# Mutating a minibinder against the protease Prp

The target was the ribosomal processing cysteine protease Prp from Spirochaetota, possibly a single domain of it.

Target sequence: MIEVRACLGADGVLRRVDSSGHAGTGSAGRDLVCAAVSVLLRTAYEVLAQVPGTRVEGSAPEPGSLWFSLRDYPPGDADRLKGIGDFLLTGLSGLEREYPGALKLTMERHWREGYGS

Starting minibinder, 77 residues: SEEEEEIAEALERLFKSFLRITRLMMERYPGVSESEFYKAARTLLDNFGKAIANRFDDDVAEKARAALEEALEEFLS

This is the structural model for those sequences.
């Protein structure tokens, strides 16, 4: 099972994503879910990194493990950044619903992350 | 094989769904230019291509890639 944990700031901007686990190999449904999750995560990361003035950190230290964190961004871009986060979460929620047991999405709000690094 | 063809069809369906989501976000946030939308849609396709190449054999990847390219062209028209 793939587990994705998403943390939102008080303003609704996606501040951090952690993904881990494997849907498995050789199974049509599991390989499909792994591919789709990877695509959504990578696309969101790359688009976030392209927004001028944003600082995004991230790493994929091993297969099936990925995280990224939005370290800083212009306050005027909050709506655009919410759009990128909505893209990711909408896609992941759809996968979780369509492929039960292959992906678990957990969303939470972590206000403190904005000040303490 | 039939299983591989089912995977390719499912990947095409997912890609079209993700393109639709991308367009909705562009419409919700009107400050996003058509150039930015095209770049995001191309990024999505490229990442699909990488994910497919890493997880499926060459026959599936080739068929899926061709279908995704065609779907993107139609979506942007």
């Amino acid at each position: 099972m793939i587990e994705v944990r998403a943390c939102l700031g008080a303003d609704g901007v996606l501040r951090r994503v952690d993904s881990s686990g494997h849907a498995g190999t050789g199974s049509a449904g599991r390989d499909l879910v792994c591919a789709a999750v990877s695509v959504l995560l990578r696309t969101a990361y790359e688009v976030l990194a392209q927004v001028p003035g944003t600082r995004v950190e991230g790493s994929a230290p091993e297969p099936g493990s990925l995280w990224f964190s939005l370290r800083d961004y212009p306050p005027g871009d909050a709506d655009r950044l919410k759009g990128i986060g909505d893209f990711l979460l909408t896609g992941l929620s759809g996968l979780e619903r369509e492929y039960p047991g292959a992906l678990k999405l957990t969303m939470e709000r972590h206000w403190r992350e904005g000040y303490g690094s | 094989s039939e299983e591989e063809e089912e995977i390719a069809e499912a990947l095409e369906r997912l890609f079209k769904s993700f393109l639709r989501i991308t367009r909705l976000m562009m419409e919700r946030y009107p400050g996003v230019s058509e150039s930015e939308f095209y770049k995001a849609a191309r990024t999505l396709l490229d990442n699909f291509g990488k994910a497919i190449a890493n997880r499926f054999d060459d026959d599936v990847a080739e068929k899926a890639r061709a279908a995704l390219e065609e779907a993107l062209e139609e979506f942007l028209s």

The site was mostly helical. One stretch of the target, from A28 to Q50, offered nonpolar L32, V39, L40 and V47 alongside polar T43 and E46. Another, from D79 to Y99, presented G83, F87 and L95 among the charged R80, D86 and E98. The binder met them with its first two helices.

All structures and outcomes here were predicted, and none rests on a binding measurement. Each round mutated the parent sequence, the best design up to that point. Residues belong to the binder unless assigned to the target.

## Round 1: F48D and R55I

F48 rested on target V39, while R55 grazed target D31, C34 and A35. The mutant scored far below the parent sequence. No reliable complex was predicted, so there were no new contacts to inspect. Placing a carboxylate against valine plausibly cost more than altering the lightly engaged arginine, though the two were not separated.

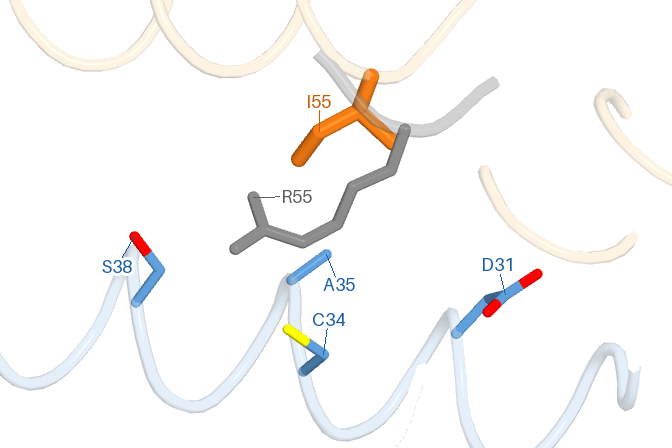
R55I near target D31, C34, A35 and S38, with the old side chain gray, the new one orange and target residues blue. Dashes in these pictures mark polar contacts in a single prediction; some don't hold up in repeat predictions, and the text doesn't count them.

## Round 2: V32S and L72Y

Neither V32, in a loop, nor L72, in helix 3, had a stable target contact. Together the mutations were predicted to be beneficial, and both were carried forward. S32 lay against target R80 and hydrogen-bonded to the backbone of target D79 and R80, while Y72 stayed off the interface. F37 also reached target G83, although N47 lost its hydrogen bond to target E46. Serine's small polar side chain probably helped anchor the loop, but a contribution from Y72 could not be excluded.

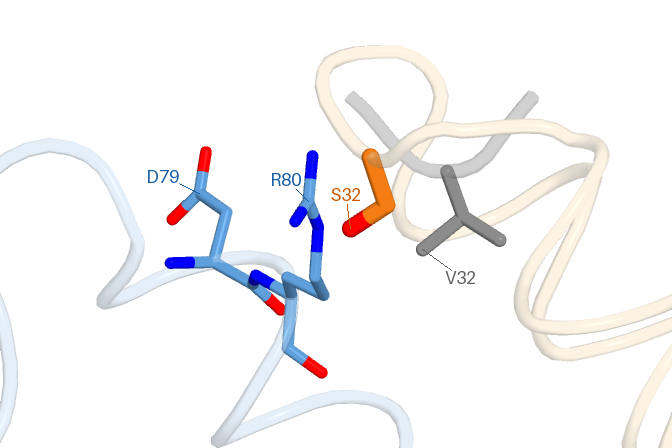
V32S beside target D79 and R80, with the old binder laid onto the new pose.

## Round 3: L11V, F18L and L44N

L11 touched target L32, F18 lay against target A36, L40 and L95, and L44 met target T43 and F87. This combination was predicted to be strongly deleterious and gave no dependable pose. Shrinking F18 while making L44 polar likely stripped nonpolar surface from the middle of the interface.

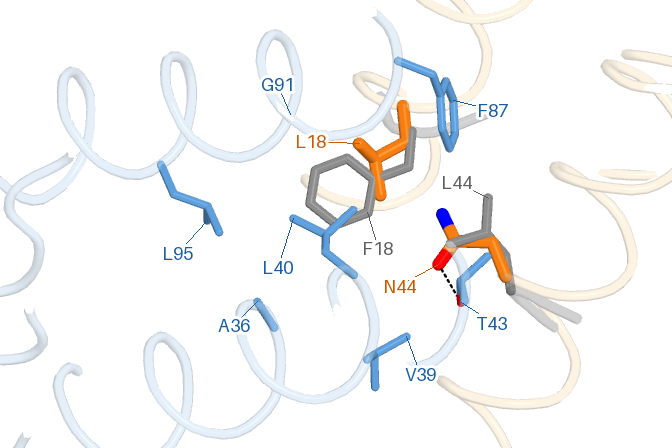
F18L and L44N among target A36, V39, L40, T43, F87 and L95.

## Round 4: L14M and F37E

L14 bridged target L32 and L95, and F37 covered target G83. The pair scored below the parent sequence. M14 kept target L32 but exchanged L95 for A36 and Y99, E37 had no lasting contact, and N47 regained its bond to target E46. Either the repacking around methionine or the charge replacing a ring could have been responsible.

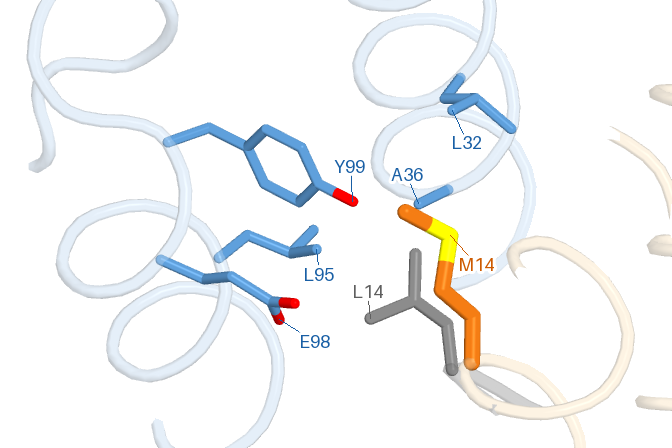
L14M with target L32, A36, L95, E98 and Y99.

## Round 5: K16R and A40M

K16 had no regular partner on the target, and A40 only brushed target T43 and V47. The design scored above the parent sequence and replaced it. R16 remained unengaged, but M40 extended to target V47, I84 and F87. The long, flexible side chain seemed to fill nonpolar space that alanine could not reach, making it the likelier source of the gain.

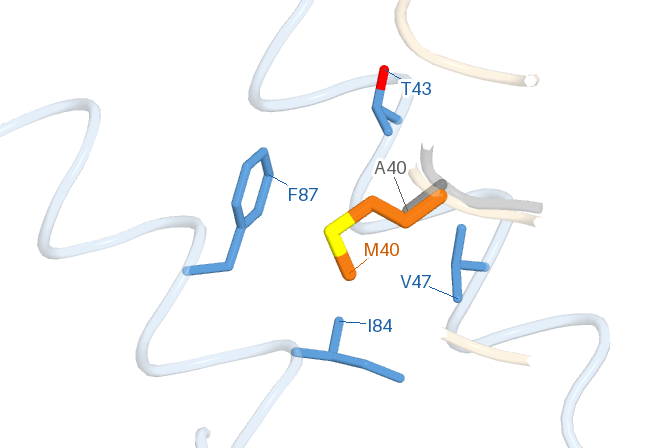
A40M with target T43, V47, I84 and F87.

## Round 6: F37M and K39I

F37 sat over target G83, and K39 skimmed target Q50. The changes were predicted to be neutral, leaving the parent sequence in place. M37 let go of the target, I39 lightly touched target V47 and Q50, and R13 gained a hydrogen bond to target Y99. The F37 contact therefore looked dispensable, unless the other changes had compensated.

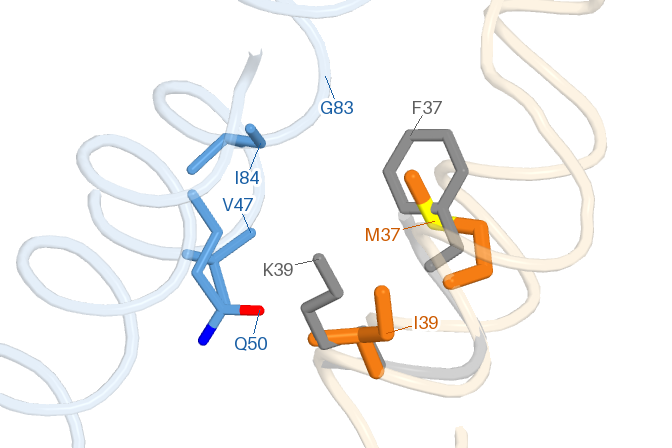
F37M and K39I near target V47, Q50, G83 and I84.

## Round 7: Y29P and L44N

Y29 spread across target D79, K82, G83 and D86 and hydrogen-bonded to the last of these. L44 contacted target T43 and F87. The result fell far below the parent sequence. P29 lost all of tyrosine's contacts, while N44 hydrogen-bonded to target T43 but left F87. M25 also lost target F87, and F18 lost target L95. One new polar bond apparently could not repay so much lost packing, and proline may have distorted the end of helix 1.

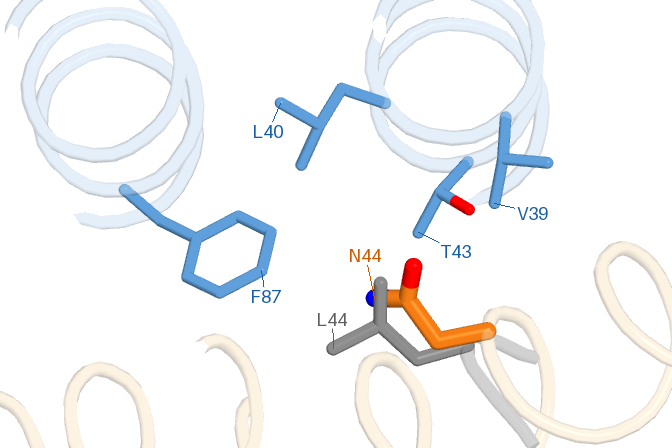
L44N with target V39, L40, T43 and F87.

## Round 8: I21D, L44M and A51P

I21 leaned on target F87 and T90, L44 on target T43 and F87, and A51 faintly on target A35 and V39. A strongly deleterious effect was predicted. D21 and M44 each retained only target F87, and P51 pressed against target A35. E36 lost its salt bridge to target R80, and M40 lost target I84. A charge beside an aromatic ring and a proline within helix 2 were both plausible liabilities, so methionine could not be judged alone.

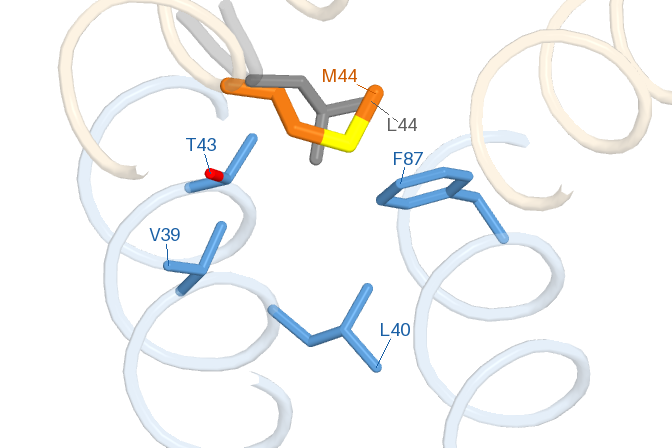
L44M with target V39, L40, T43 and F87.

## Round 9: L11I, F37T and F48I

L11, F37 and F48 contacted target L32, G83 and V39, respectively. The triple mutant scored far below the parent sequence. I48 kept target V39, but T37 disengaged, I11 only grazed target L32, and A10 lost that leucine. These modest changes did not fully explain the drop. All three new residues were beta-branched, which may have suited their helices poorly.

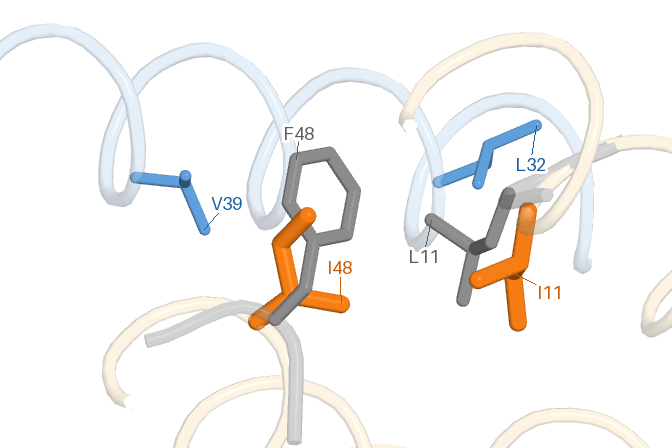
F48I and L11I beside target L32 and V39.

## Round 10: F18M and N47Y

F18 nestled among target A36, L40, F87 and L95. N47 touched target V39 and R42 and hydrogen-bonded to target T43 and E46. The mutations were predicted to be highly deleterious. M18 held only target A36 and L40, and L14 lost target L95. Y47 preserved the bond to target E46 but not that to T43. The binder had probably given up both useful aromatic surface and a compact amide suited to two polar partners.

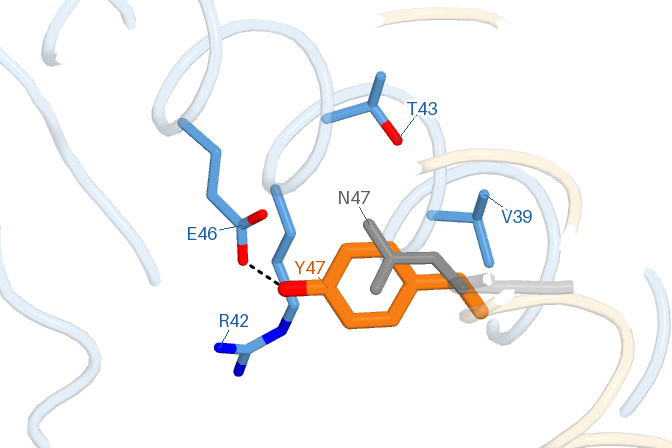
N47Y with target V39, R42, T43 and E46.

## Round 11: Y29L, S33N and L44Y

Y29 covered target D79, K82, G83 and D86, with a hydrogen bond to D86. S33 brushed target R80, and L44 met target T43 and F87. The design scored far below the parent sequence, and its placement on the target was uncertain. Leucine could not supply tyrosine's hydrogen bond, and a ring at position 44 may have crowded the interface.

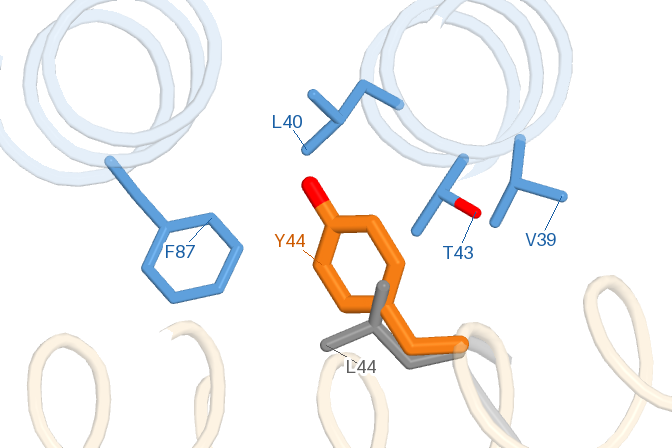
L44Y near target V39, L40, T43 and F87.

## Round 12: S17T and I21V

S17 had no persistent contact, whereas I21 rested against target F87 and T90. The prediction was neutral, and neither mutation was kept. T17 stayed clear of the target, and V21 preserved both of isoleucine's partners. F18 gained target G91 and E36 gained target I84, while Y29 lost target D79. Position 21 apparently tolerated a smaller side chain that remained nonpolar.

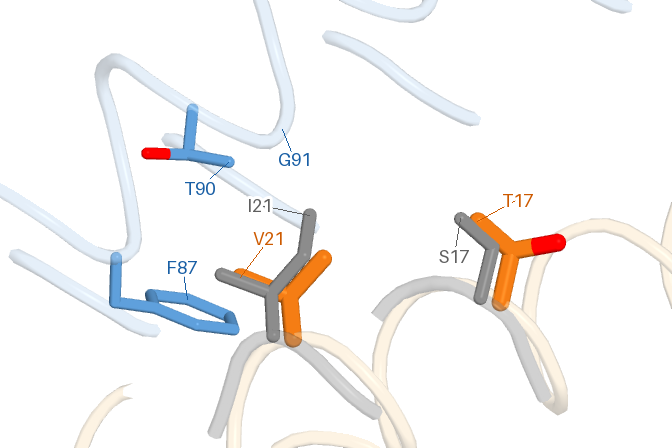
I21V and S17T near target F87, T90 and G91.

## Round 13: L14M, N47G and A51L

L14 touched target L32 and L95, and A51 lightly met target A35 and V39. N47 lay against target V39 and R42, with hydrogen bonds to target T43 and E46. This set scored far below the parent sequence. M14 added target Y99, L51 settled more firmly on its partners, and R55 formed a salt bridge with target D31. G47, however, lost both hydrogen bonds. That loss, with glycine's tendency to loosen helices, probably outweighed the added contacts.

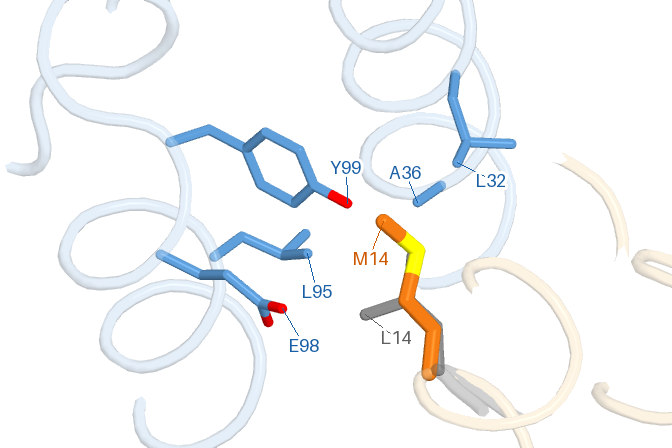
L14M with target L32, A36, L95, E98 and Y99.

## Round 14: L11A, F18W and P30G

L11 contacted target L32, F18 lay among target A36, L40, F87 and L95, and P30 had no steady partner. The combination was predicted to be beneficial and became the parent sequence. W18 engaged target A36, L40 and F87, though not L95. A11 only skimmed target L32, and G30 remained free.

Elsewhere, M25 gained target G83, F48 gained target L32 and A51 gained target A35, while A10 lost target L32 and M40 lost target I84. The larger indole may have filled the site better, with alanine leaving room for the helices to resettle, but no mutation was isolated.

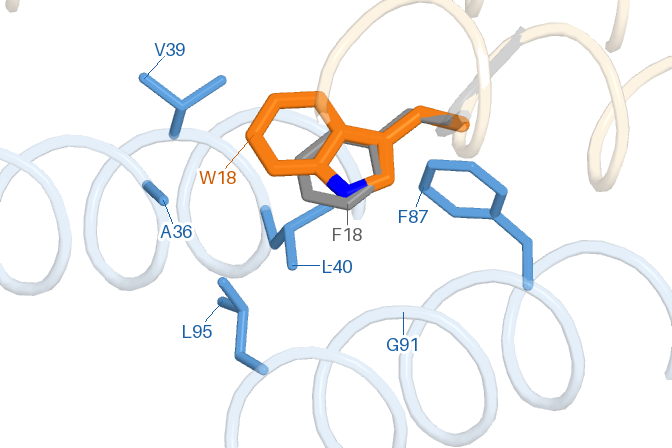
F18W among target A36, V39, L40, F87, G91 and L95.

## Round 15: T22F, F48Y and F56I

T22 grazed target F87, F48 lay across target L32, A35 and V39, and F56 covered target A28, D31 and L32. The predicted effect was deleterious. F22 made fuller contact with target F87, but Y48 lost target A35 and I56 disengaged entirely. R28 gained a salt bridge to target D86 and M40 recovered target I84, while M25 and A51 lost target G83 and A35, respectively. Weaker coverage around target L32 and A35 was the likely cost.

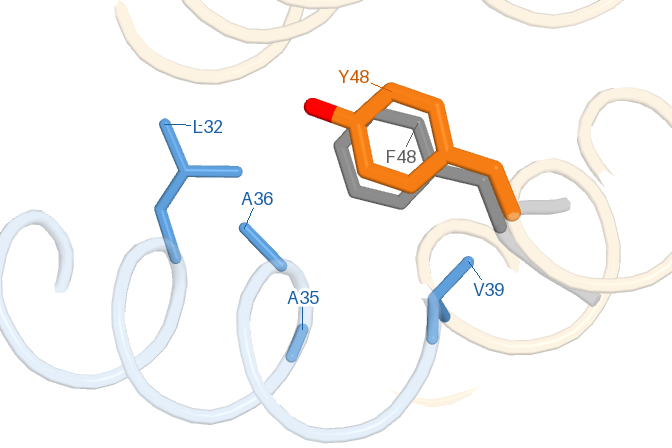
F48Y with target L32, A35, A36 and V39.

## Round 16: W18S and M25A

W18 contacted target A36, L40 and F87, and M25 spanned target G83, D86 and F87. The mutant scored far below the parent sequence and yielded no trustworthy pose. Truncating both side chains presumably hollowed out the nonpolar packing around target F87.

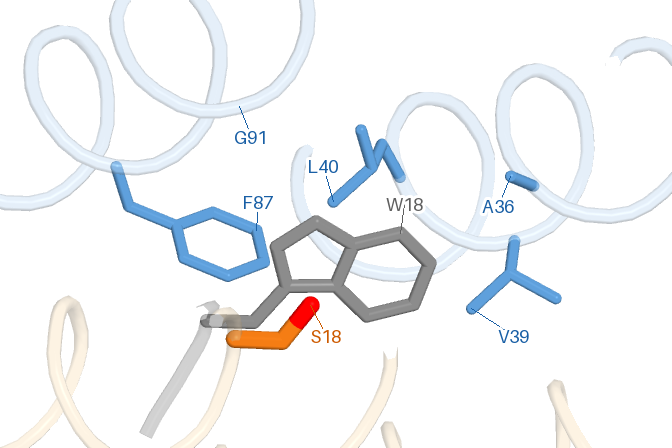
W18S near target A36, V39, L40, F87 and G91.

## Round 17: E3R and R13A

E3 touched target A28, and R13 formed a salt bridge with target E98. The design scored about level with the parent sequence, which was retained. Neither R3 nor A13 held on to the target. These peripheral contacts seemed to contribute little, as is common for salt bridges exposed to water.

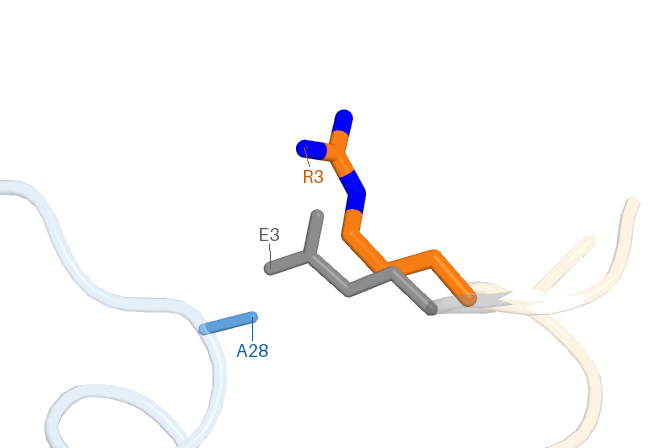
E3R beside target A28.

## Round 18: L44F and R55K

L44 met target T43 and F87, and R55 rested on target A35. The pair was predicted to be strongly deleterious. F44 kept the same partners, K55 touched target D31 as well as A35, F48 gained target A36, and S33 lost target R80. The contacts did not explain so large a drop. Since R55K was conservative, a poor fit of the ring at position 44 was a reasonable suspicion.

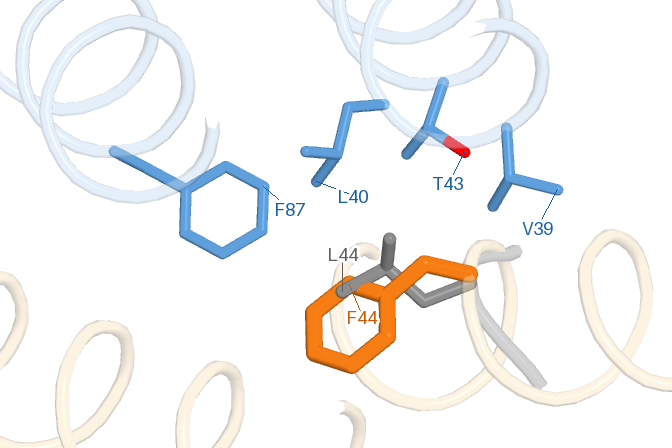
L44F with target V39, L40, T43 and F87.

## What the target wants from a binder

The best design came from round 14 and carried L11A, K16R, F18W, P30G, V32S, A40M and L72Y. It scored far above the starting design, and its interface was predicted with confidence.

Final sequence: SEEEEEIAEAAERLFRSWLRITRLMMERYGGSSESEFYKMARTLLDNFGKAIANRFDDDVAEKARAALEEAYEEFLS

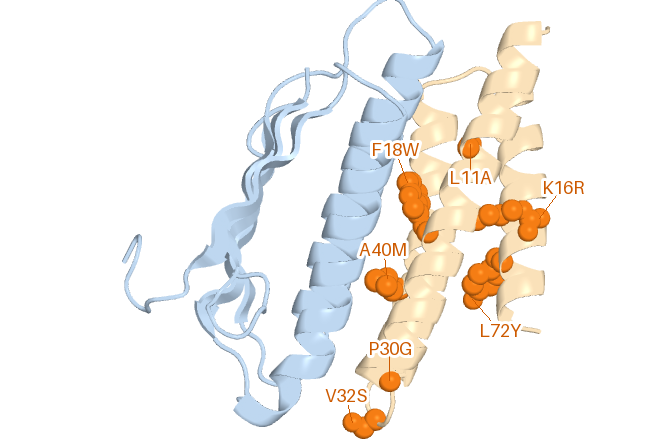
The whole final complex, with the target pale blue, the binder pale orange and side chains that differ from the start as orange spheres.

The predictions favored a nonpolar center around target L40 and F87. This meant a large aromatic at binder position 18, isoleucine or valine at 21, methionine at 25 and 40, and leucine at 44. Every design replacing L44, whether with asparagine, methionine, tyrosine or phenylalanine, scored far lower, although each carried other mutations. Around target L32, the favored residues were L14, F48 and F56.

The favored polar contacts came from S32 near target D79 and R80, Y29 at target D86, and N47 at target T43 and E46. E36 also paired with target R80 but was never mutated. The contacts of E3, R13 and F37 appeared more expendable.

With the caution that mutations always came in groups, the predictions argued against charges facing target V39 or F87, smaller side chains at position 18, loss of the Y29 or N47 hydrogen bonds, and proline or glycine within the contacting stretch of helix 2.